# A two-helix minibinder against 1,3-propanediol dehydrogenase

An arginine stood out among the largely hydrophobic helices of this site, offering a positive charge for a binder to pair with. The target was 1,3-propanediol dehydrogenase from a bioreactor metagenome, possibly a single domain of it, and the binder was a 68-residue helix pair.

Target sequence: MPVSYQQKTAESREKVHNYQCLAGIAFDNVGLGMAHGISHAIGGMFDLGHGLANAIALPYVLEYNAQDHLVKEKLDRLARSINQPDFCVAIKNLNRALNIPTSFKDAGISKQLFEDNFKLLVENSLKGSTRVNPVKASEQDMANLLNSIFHGKEF

Starting binder: SSEEILAMYARLLRLLFELIFLIMVLVNSKPESEANRRRIDELERMIVALYRRIVRLKRRYERARRQQ

Folding the sequences together gives this model.
């Protein structure tokens, strides 16, 4: 008998839920590194949804991590597996195609709020999961990265 | 709906990032462990499959917008 539309939809949502549960378990053991640190600081400070903050920050954090040779090699392998020239660019293009904001500014964080809280934002973003990021980040590295995400620097 | 598609995208993208990050941690913590190599290979397959699902979701979103 054919699977009904409602049954297919329910199965699709169950699979997404199962992935989320598995990732949650792995996350407890490993952390999300710099993307999680930035997203946690932004979400707590500006009441921006954690999922949205992650989606915005992810391509910039991946590009930053790609300066590490081992990270770059794995991202290049993933890019080849998906038939794309660059994995970080592919993710940013997915965000654009889905009308996800490409910057914290476009997500509605005002320049005044960002600048008024910038020093604290840098400090908070360096805590927690950022400490296990594969590429070590100085205060200046984090400041540069946060500015890139806020202004939507092109790759 | 477009909202449902975007909510699913956000969840799948977060999962994709978590799997990528786990690979990066495994590569840097134990560079030549056979167990880590097998874990990395499995994670890479999951990432590719998840990316392809996200591309299908993007195409559904694009179709839904054109039919508005």
């Amino acid at each position: 008998m054919p699977v009904s539309y409602q049954q297919k939809t329910a199965e699709s949502r169950e699979k997404v839920h199962n992935y989320q549960c598995l990732a949650g378990i792995a996350f407890d053991n490993v952390g999300l590194g710099m993307a999680h640190g930035i997203s946690h600081a932004i979400g707590g400070m500006f009441d921006l949804g954690h999922g949205l903050a992650n989606a915005i920050a992810l391509p910039y954090v991946l590009e930053y991590n790609a300066q590490d040779h081992l990270v770059k090699e794995k991202l290049d392998r993933l890019a080849r597996s998906i038939n794309q020239p660059d994995f970080c660019v592919a993710i940013k293009n997915l965000n654009r195609a889905l009308n996800i904001p490409t910057s914290f500014k476009d997500a509605g964080i005002s320049k005044q709020l960002f600048e008024d809280n910038f020093k604290l934002l840098v400090e908070n973003s360096l805590k927690g999961s950022t400490r296990v990021n594969p590429v070590k980040a100085s205060e200046q590295d984090m400041a540069n990265l946060l500015n890139s995400i806020f202004h939507g620097k092109e790759f | 709906s477009s909202e449902e598609i975007l909510a699913m995208y956000a969840r799948l993208l977060r999962l994709l990032f978590e799997l990528i990050f786990l690979i990066m941690v495994l590569v840097n913590s134990k560079p030549e462990s056979e167990a880590n190599r097998r874990r990395i290979d499995e994670l890479e397959r999951m990432i590719v499959a998840l990316y392809r699902r996200i591309v299908r979701l993007k195409r559904r979103y694009e179709r839904a917008r054109r039919q508005q």

All structures and binding effects here are model predictions, not experimental findings.

That arginine, Arg77, formed salt bridges with Asp41 and Glu44 on the binder's second helix, while the first helix laid hydrophobic side chains along the target. Each trial was compared with the current lead, initially the starting design.

## Packing along both helices

Trial 1 introduced E18D and K58R, and the binder was predicted to bind the target less readily. The shorter acid at binder position 18 left target Leu32 for Ala26, while Arg58 kept the lysine's packing on target Ala97 and Leu98. Binder Tyr9 also stopped packing on target Asn95. Both charges were conserved, so side-chain shape or reach may have mattered.

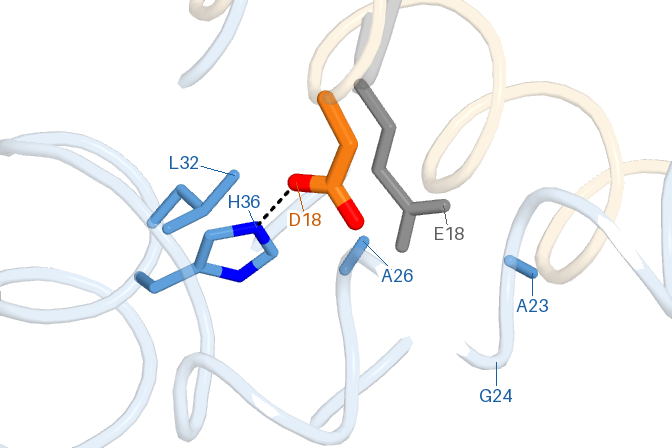
E18D near target Ala26 and Leu32, with the old side chain gray, the new one orange and target residues blue. Throughout, dashed lines are the polar contacts of just the one model drawn; the text counts only contacts that most of the models share.

Trial 2 examined F17Y with I23K, and the result was a large loss in predicted binding. No reliable pose emerged. Binder Phe17 had sat against target Ala35, Leu58 and Leu62, a nonpolar patch with little to offer a hydroxyl. Binder Ile23 had packed on target Lys74, which could repel another lysine.

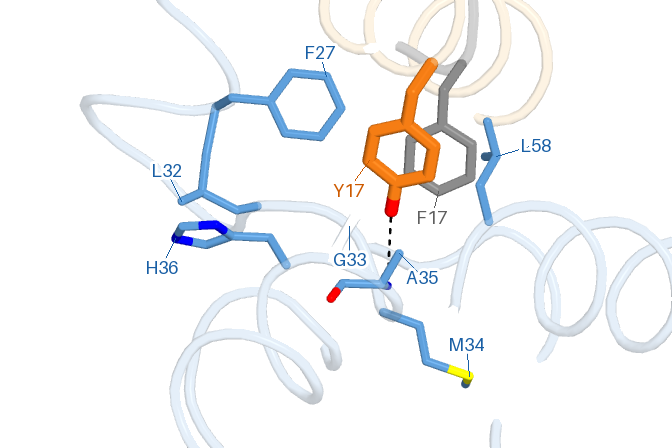
F17Y among target Leu32, Ala35, His36 and Leu58.

When F17Y and I47R were modeled in trial 3, the complex was strongly destabilized, again without a dependable pose. Binder Ile47 had rested on target Leu78, so arginine brought charge to a hydrophobic contact. The tyrosine was common to both trials, but was never tested alone.

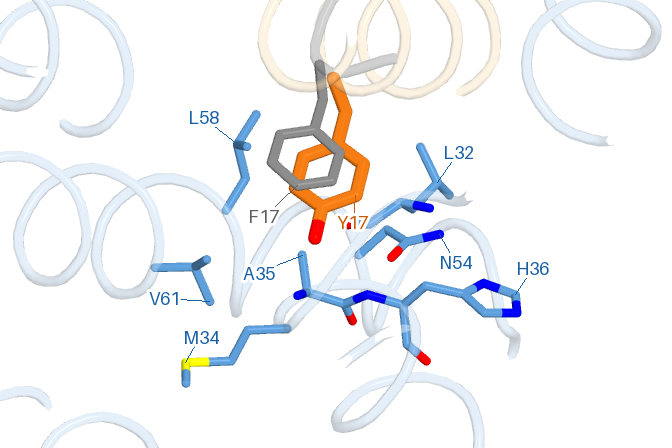
F17Y laid onto the earlier pose, near target Ala35, Asn54 and Leu58.

Carrying Y51E and Y61R in trial 4, the binder was predicted to bind far worse, and could not be placed with confidence. Binder Tyr51 had covered target Ile82 and Leu94, while Tyr61 had packed on target Leu98 and Asn99 and hydrogen-bonded to the latter. Trading these rings for charges plausibly stripped the second helix of hydrophobic support.

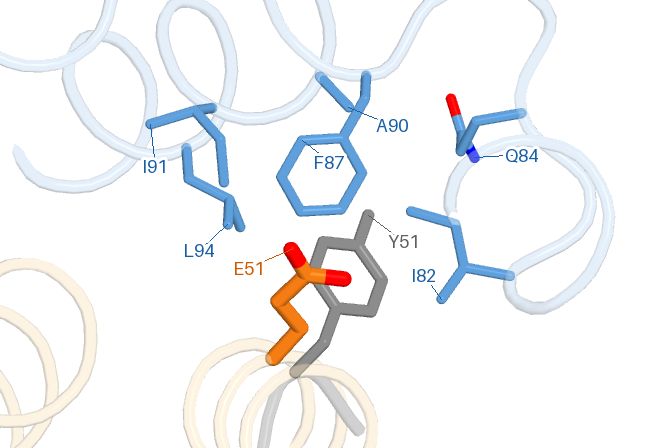
Y51E laid onto the earlier pose, near target Ile82, Phe87 and Leu94.

## The face toward the target loops

Trial 5 introduced F21R and N28T, and the binder was expected to bind about as before. Binder Phe21 had nestled against target loop residues Val30, Leu32, Gly33, Asn133 and Pro134, along with Val132. Arg21 instead hydrogen-bonded to target Asn54, and Thr28 packed on target Pro134, which the asparagine had only grazed. The pose shifted, and binder Tyr9 lost its hydrogen bond to target Asn95. Gains may have offset losses, and the edits were not kept.

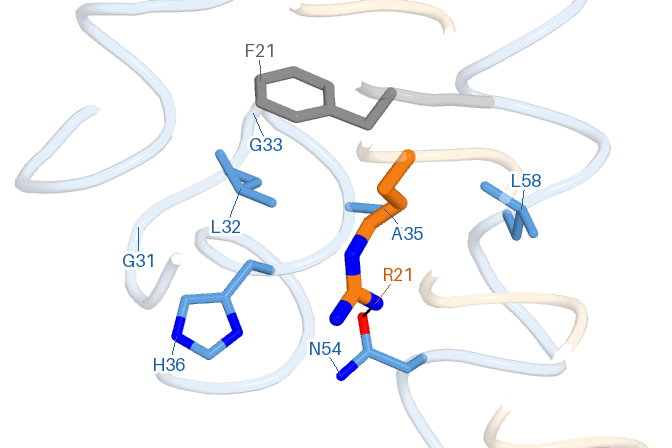
F21R near target Leu32, Gly33 and Asn54.

Trial 6 examined R14K with F21L, and predicted binding fell far below the current lead's. Of the ring's target partners, Leu21 retained only Val30. Binder Lys14 packed on target Ala26, whereas the arginine had merely brushed Leu32 and Asn54, and the pose moved. Leucine may have surrendered the loop packing without the compensating hydrogen bond that Arg21 had found.

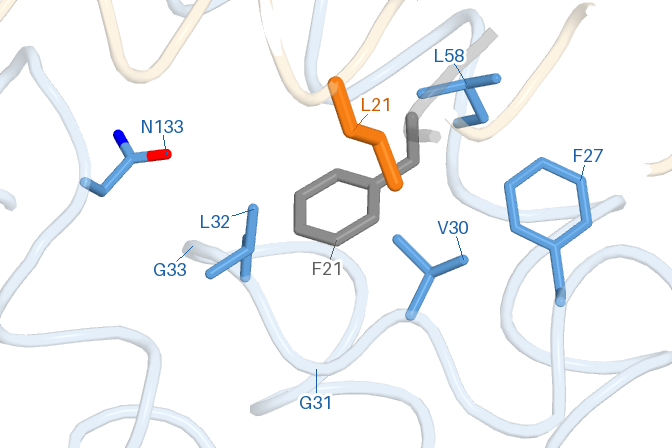
F21L near target Val30, Leu32 and Asn133.

## The far end of the second helix

When R53M was modeled in trial 7, the complex was stabilized, and this variant became the current lead. Neither side chain at binder position 53 held a steady target contact, and some packing elsewhere disappeared, including binder Lys58 on target Leu98. The contacts did not explain the gain.

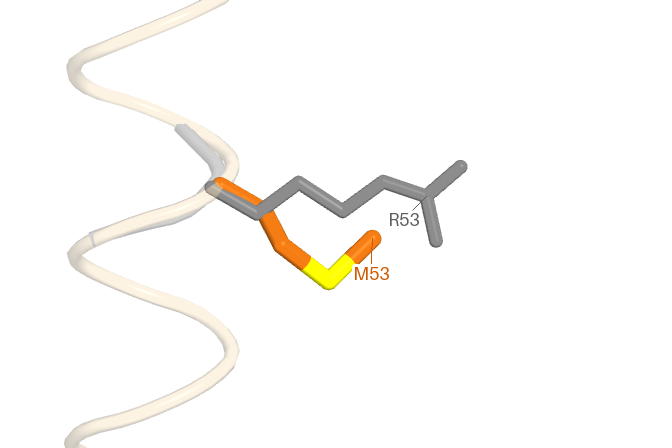
R53M with the old binder laid onto the new pose and no target residue close enough to draw.

Carrying Y61A and R65D in trial 8, the binder was predicted to bind far worse than the current lead. Ala61 lost the tyrosine's packing on target Leu98 and its hydrogen bond to Asn99, and Asp65 gave up the arginine's faint touch on Asn99. The pose shifted, and binder Leu6 and Tyr9 also lost contacts nearby. Tyr61 may have secured this end of the interface, though it was never changed alone.

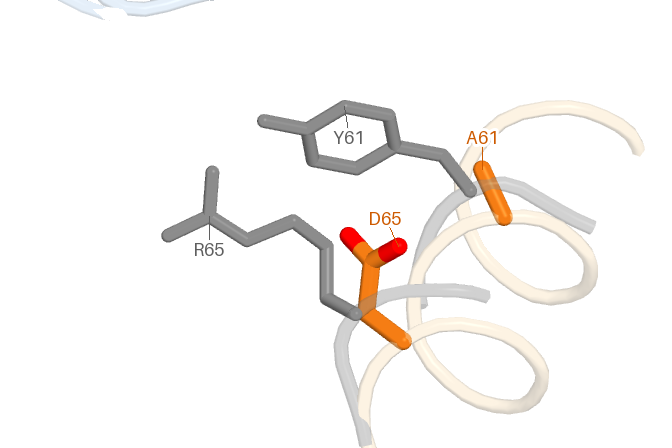
Y61A and R65D with the old binder laid onto the new pose and no target residue close enough to draw.

## The central patch and the Lys74 side

Trial 9 introduced F17H and I40L, and the binder was predicted to bind much less readily. Binder His17 kept target Ala35 and Leu58 but lost Leu62, and Leu40 only skimmed target Lys74, where isoleucine had packed. A polar ring probably suited the central patch poorly, although the looser contact at position 40 could have contributed.

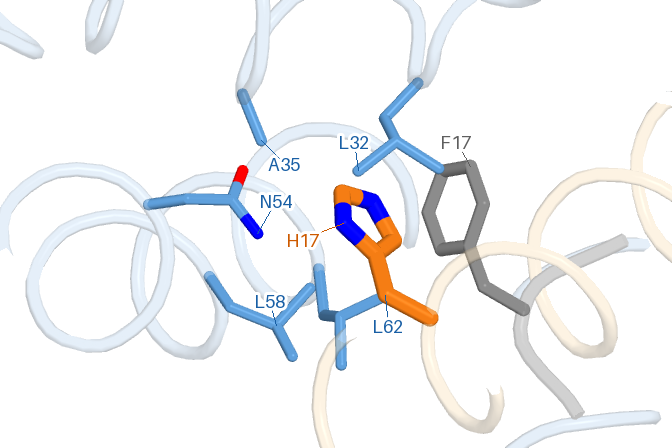
F17H near target Ala35, Leu58 and Leu62.

Trial 10 examined R14S with I47G, and the result was a steep predicted loss with no trustworthy pose. In the current lead, binder Arg14 had packed on target Asn29, and Ile47 on target Leu78 and Phe87. Both replacements removed bulk, and glycine may also have loosened the second helix.

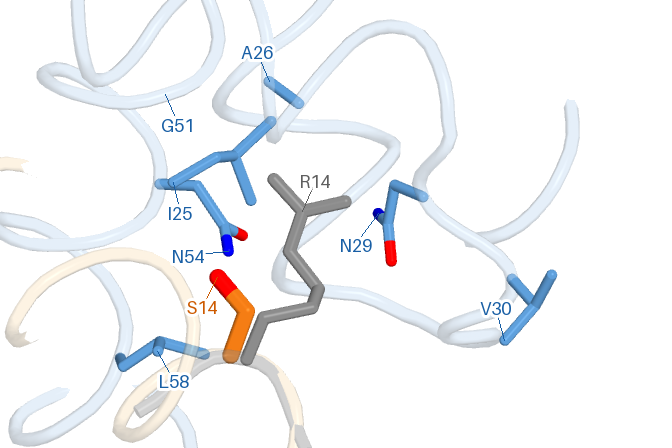
R14S laid onto the earlier pose, near target Ala26, Asn29 and Val30.

When R37F was modeled in trial 11, the complex was strongly destabilized. Binder position 37, early in the second helix, made no lasting target contact before or after. Binder Leu15 and Phe21 even gained packing on target Gln20 and Gly31, respectively, so the contacts left this loss unexplained.

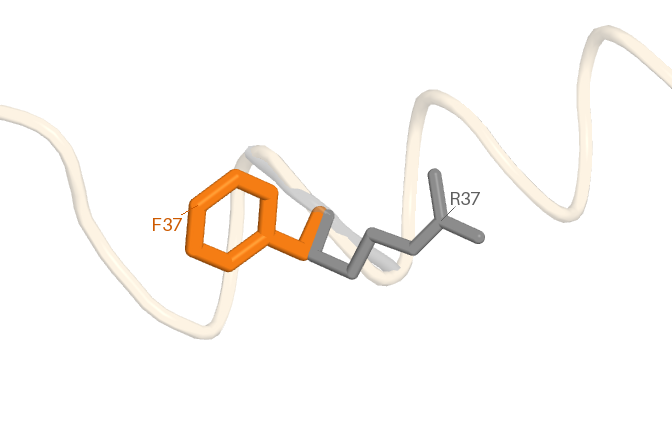
R37F with the old binder laid onto the new pose and no target residue close enough to draw.

Carrying L16K and V48F in trial 12, the binder was expected to bind far worse, and its placement was uncertain. Binder Leu16 had lain at the fringe of target Phe87 and Ile91, and Val48 against target Ile82. Lysine may have been costly in such nonpolar surroundings, or phenylalanine too large for the valine's space.

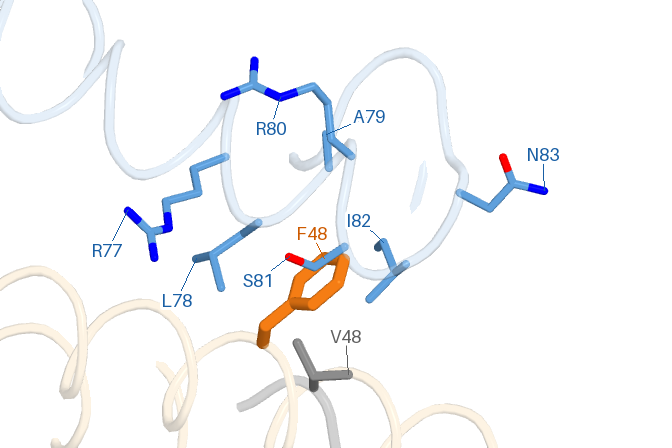
V48F laid onto the earlier pose, near target Leu78, Ser81 and Ile82.

Trial 13 introduced I23V alone, and the binder was predicted to bind much less readily. Binder Val23 still packed on target Lys74, and new contacts appeared elsewhere, including binder Met53 on target Lys15. These did not account for the loss. The shorter side chain may simply have covered the lysine's hydrocarbon stem less well.

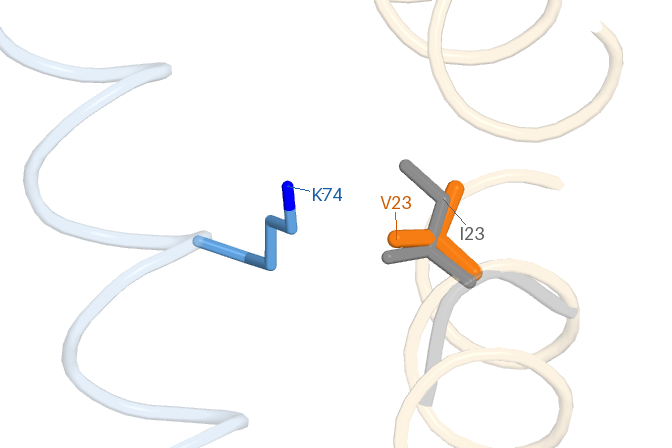
I23V beside target Lys74, with the old binder laid onto the new pose.

## The first helix and the Lys15 edge

Trial 14 examined E3D with I5L, and predicted binding dropped sharply, leaving no credible pose. Near the binder's N-terminus, Glu3 had packed on target Cys21, while Ile5 had only just reached target Leu98. Aspartate is shorter than glutamate and less favorable in a helix, but such light contacts hardly explained so large an effect.

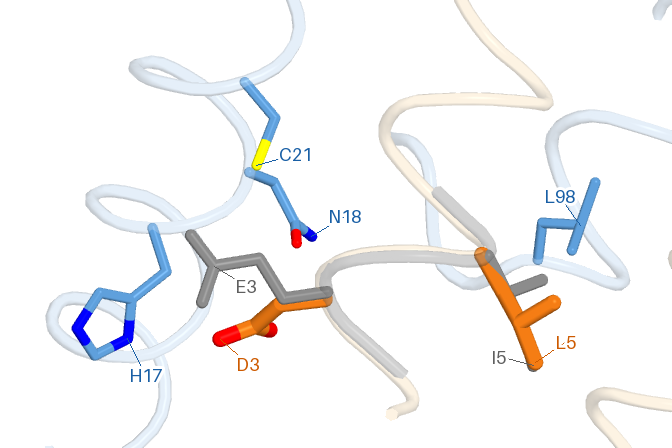
E3D and I5L laid onto the earlier pose, near target Cys21 and Leu98.

When L16I and F17M were modeled in trial 15, the complex was stabilized, and both edits entered the current lead. Binder Ile16 remained marginal, near target Phe87. Met17 kept target Ala35 and Leu58 and exchanged Leu62 for Asn54. Along the same helix, binder Ala10 gained packing on target Gly51, Leu12 on target Val16, and Arg11 hydrogen-bonded to target Gln20. Flexible, nonpolar methionine may have let the helix settle better, though neither edit was isolated. Since His17 had also lost Leu62, that contact alone was unlikely to decide either result.

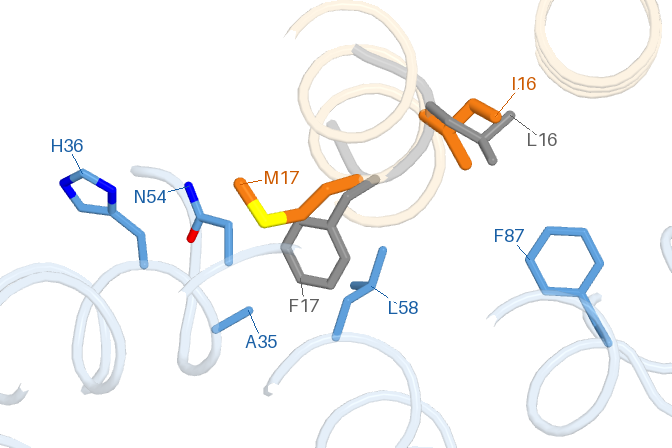
F17M and L16I near target Ala35, Asn54, Leu58 and Phe87, with the old binder laid onto the new pose.

Carrying the reversion M53R in trial 16, the binder was predicted to bind much like the current lead, which stayed in place. Arg53 gave up the methionine's packing on target Lys15, and the binder's Arg11 hydrogen bond and Leu12 contact with target Val16 also vanished. The earlier benefit of Met53 therefore seemed to depend on the surrounding sequence.

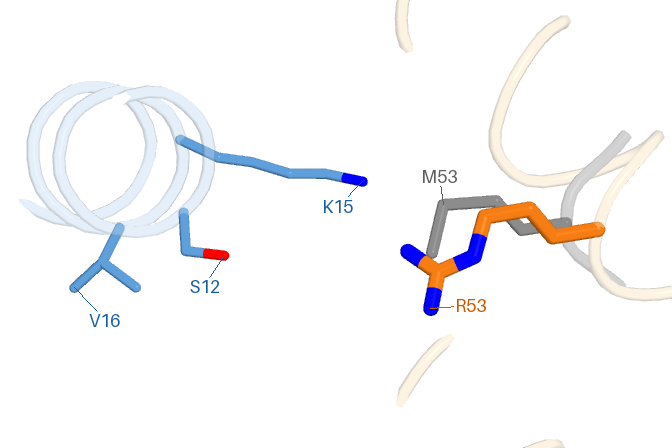
M53R near target Ser12, Lys15 and Val16.

## The interface as a whole

The best design came from trial 15 and carried L16I, F17M and R53M. It was predicted to bind far better than the start, with a confidently modeled interface.

Final binder: SSEEILAMYARLLRLIMELIFLIMVLVNSKPESEANRRRIDELERMIVALYRMIVRLKRRYERARRQQ

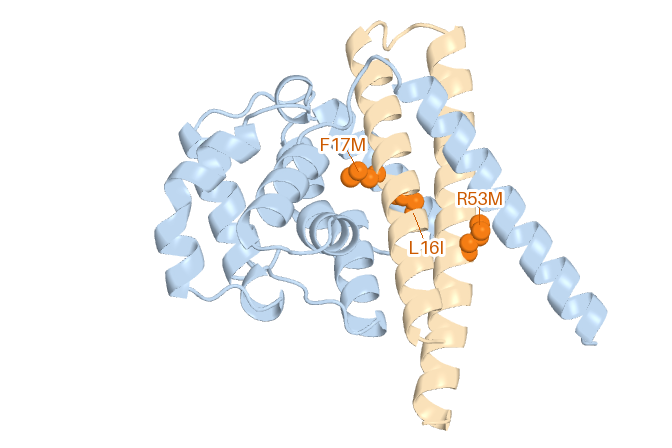
The final complex, with the target pale blue, the binder pale orange and side chains that differ from the start as orange spheres.

The predictions favored a nonpolar first-helix face, with binder Leu13, Met17 and Ile20 covering the target surface around Ala35, Leu58 and Leu62. Methionine at 17 did best, alongside Ile16, whereas tyrosine and histidine appeared only in much poorer variants. Binder Phe21 filled the target's loop region, where a variant with arginine held level and one with leucine fell well short. Against target Lys74, isoleucine at binder position 23 was clearly preferred to valine.

On the second helix, the models favored keeping hydrophobic Ile47, Val48 and Tyr51 over target Leu78, Ile82 and Leu94. Binder Tyr9 and Tyr61 combined packing with hydrogen bonds to target Asn95 and Asn99, respectively. Binder Asp41 and Glu44 still paired with target Arg77, though neither was tested. The predictions argued against adding charge to the nonpolar patches on either side of binder Ile47, shrinking well-packed side chains, or assuming that a position without target contacts, such as binder Arg37, was free to change.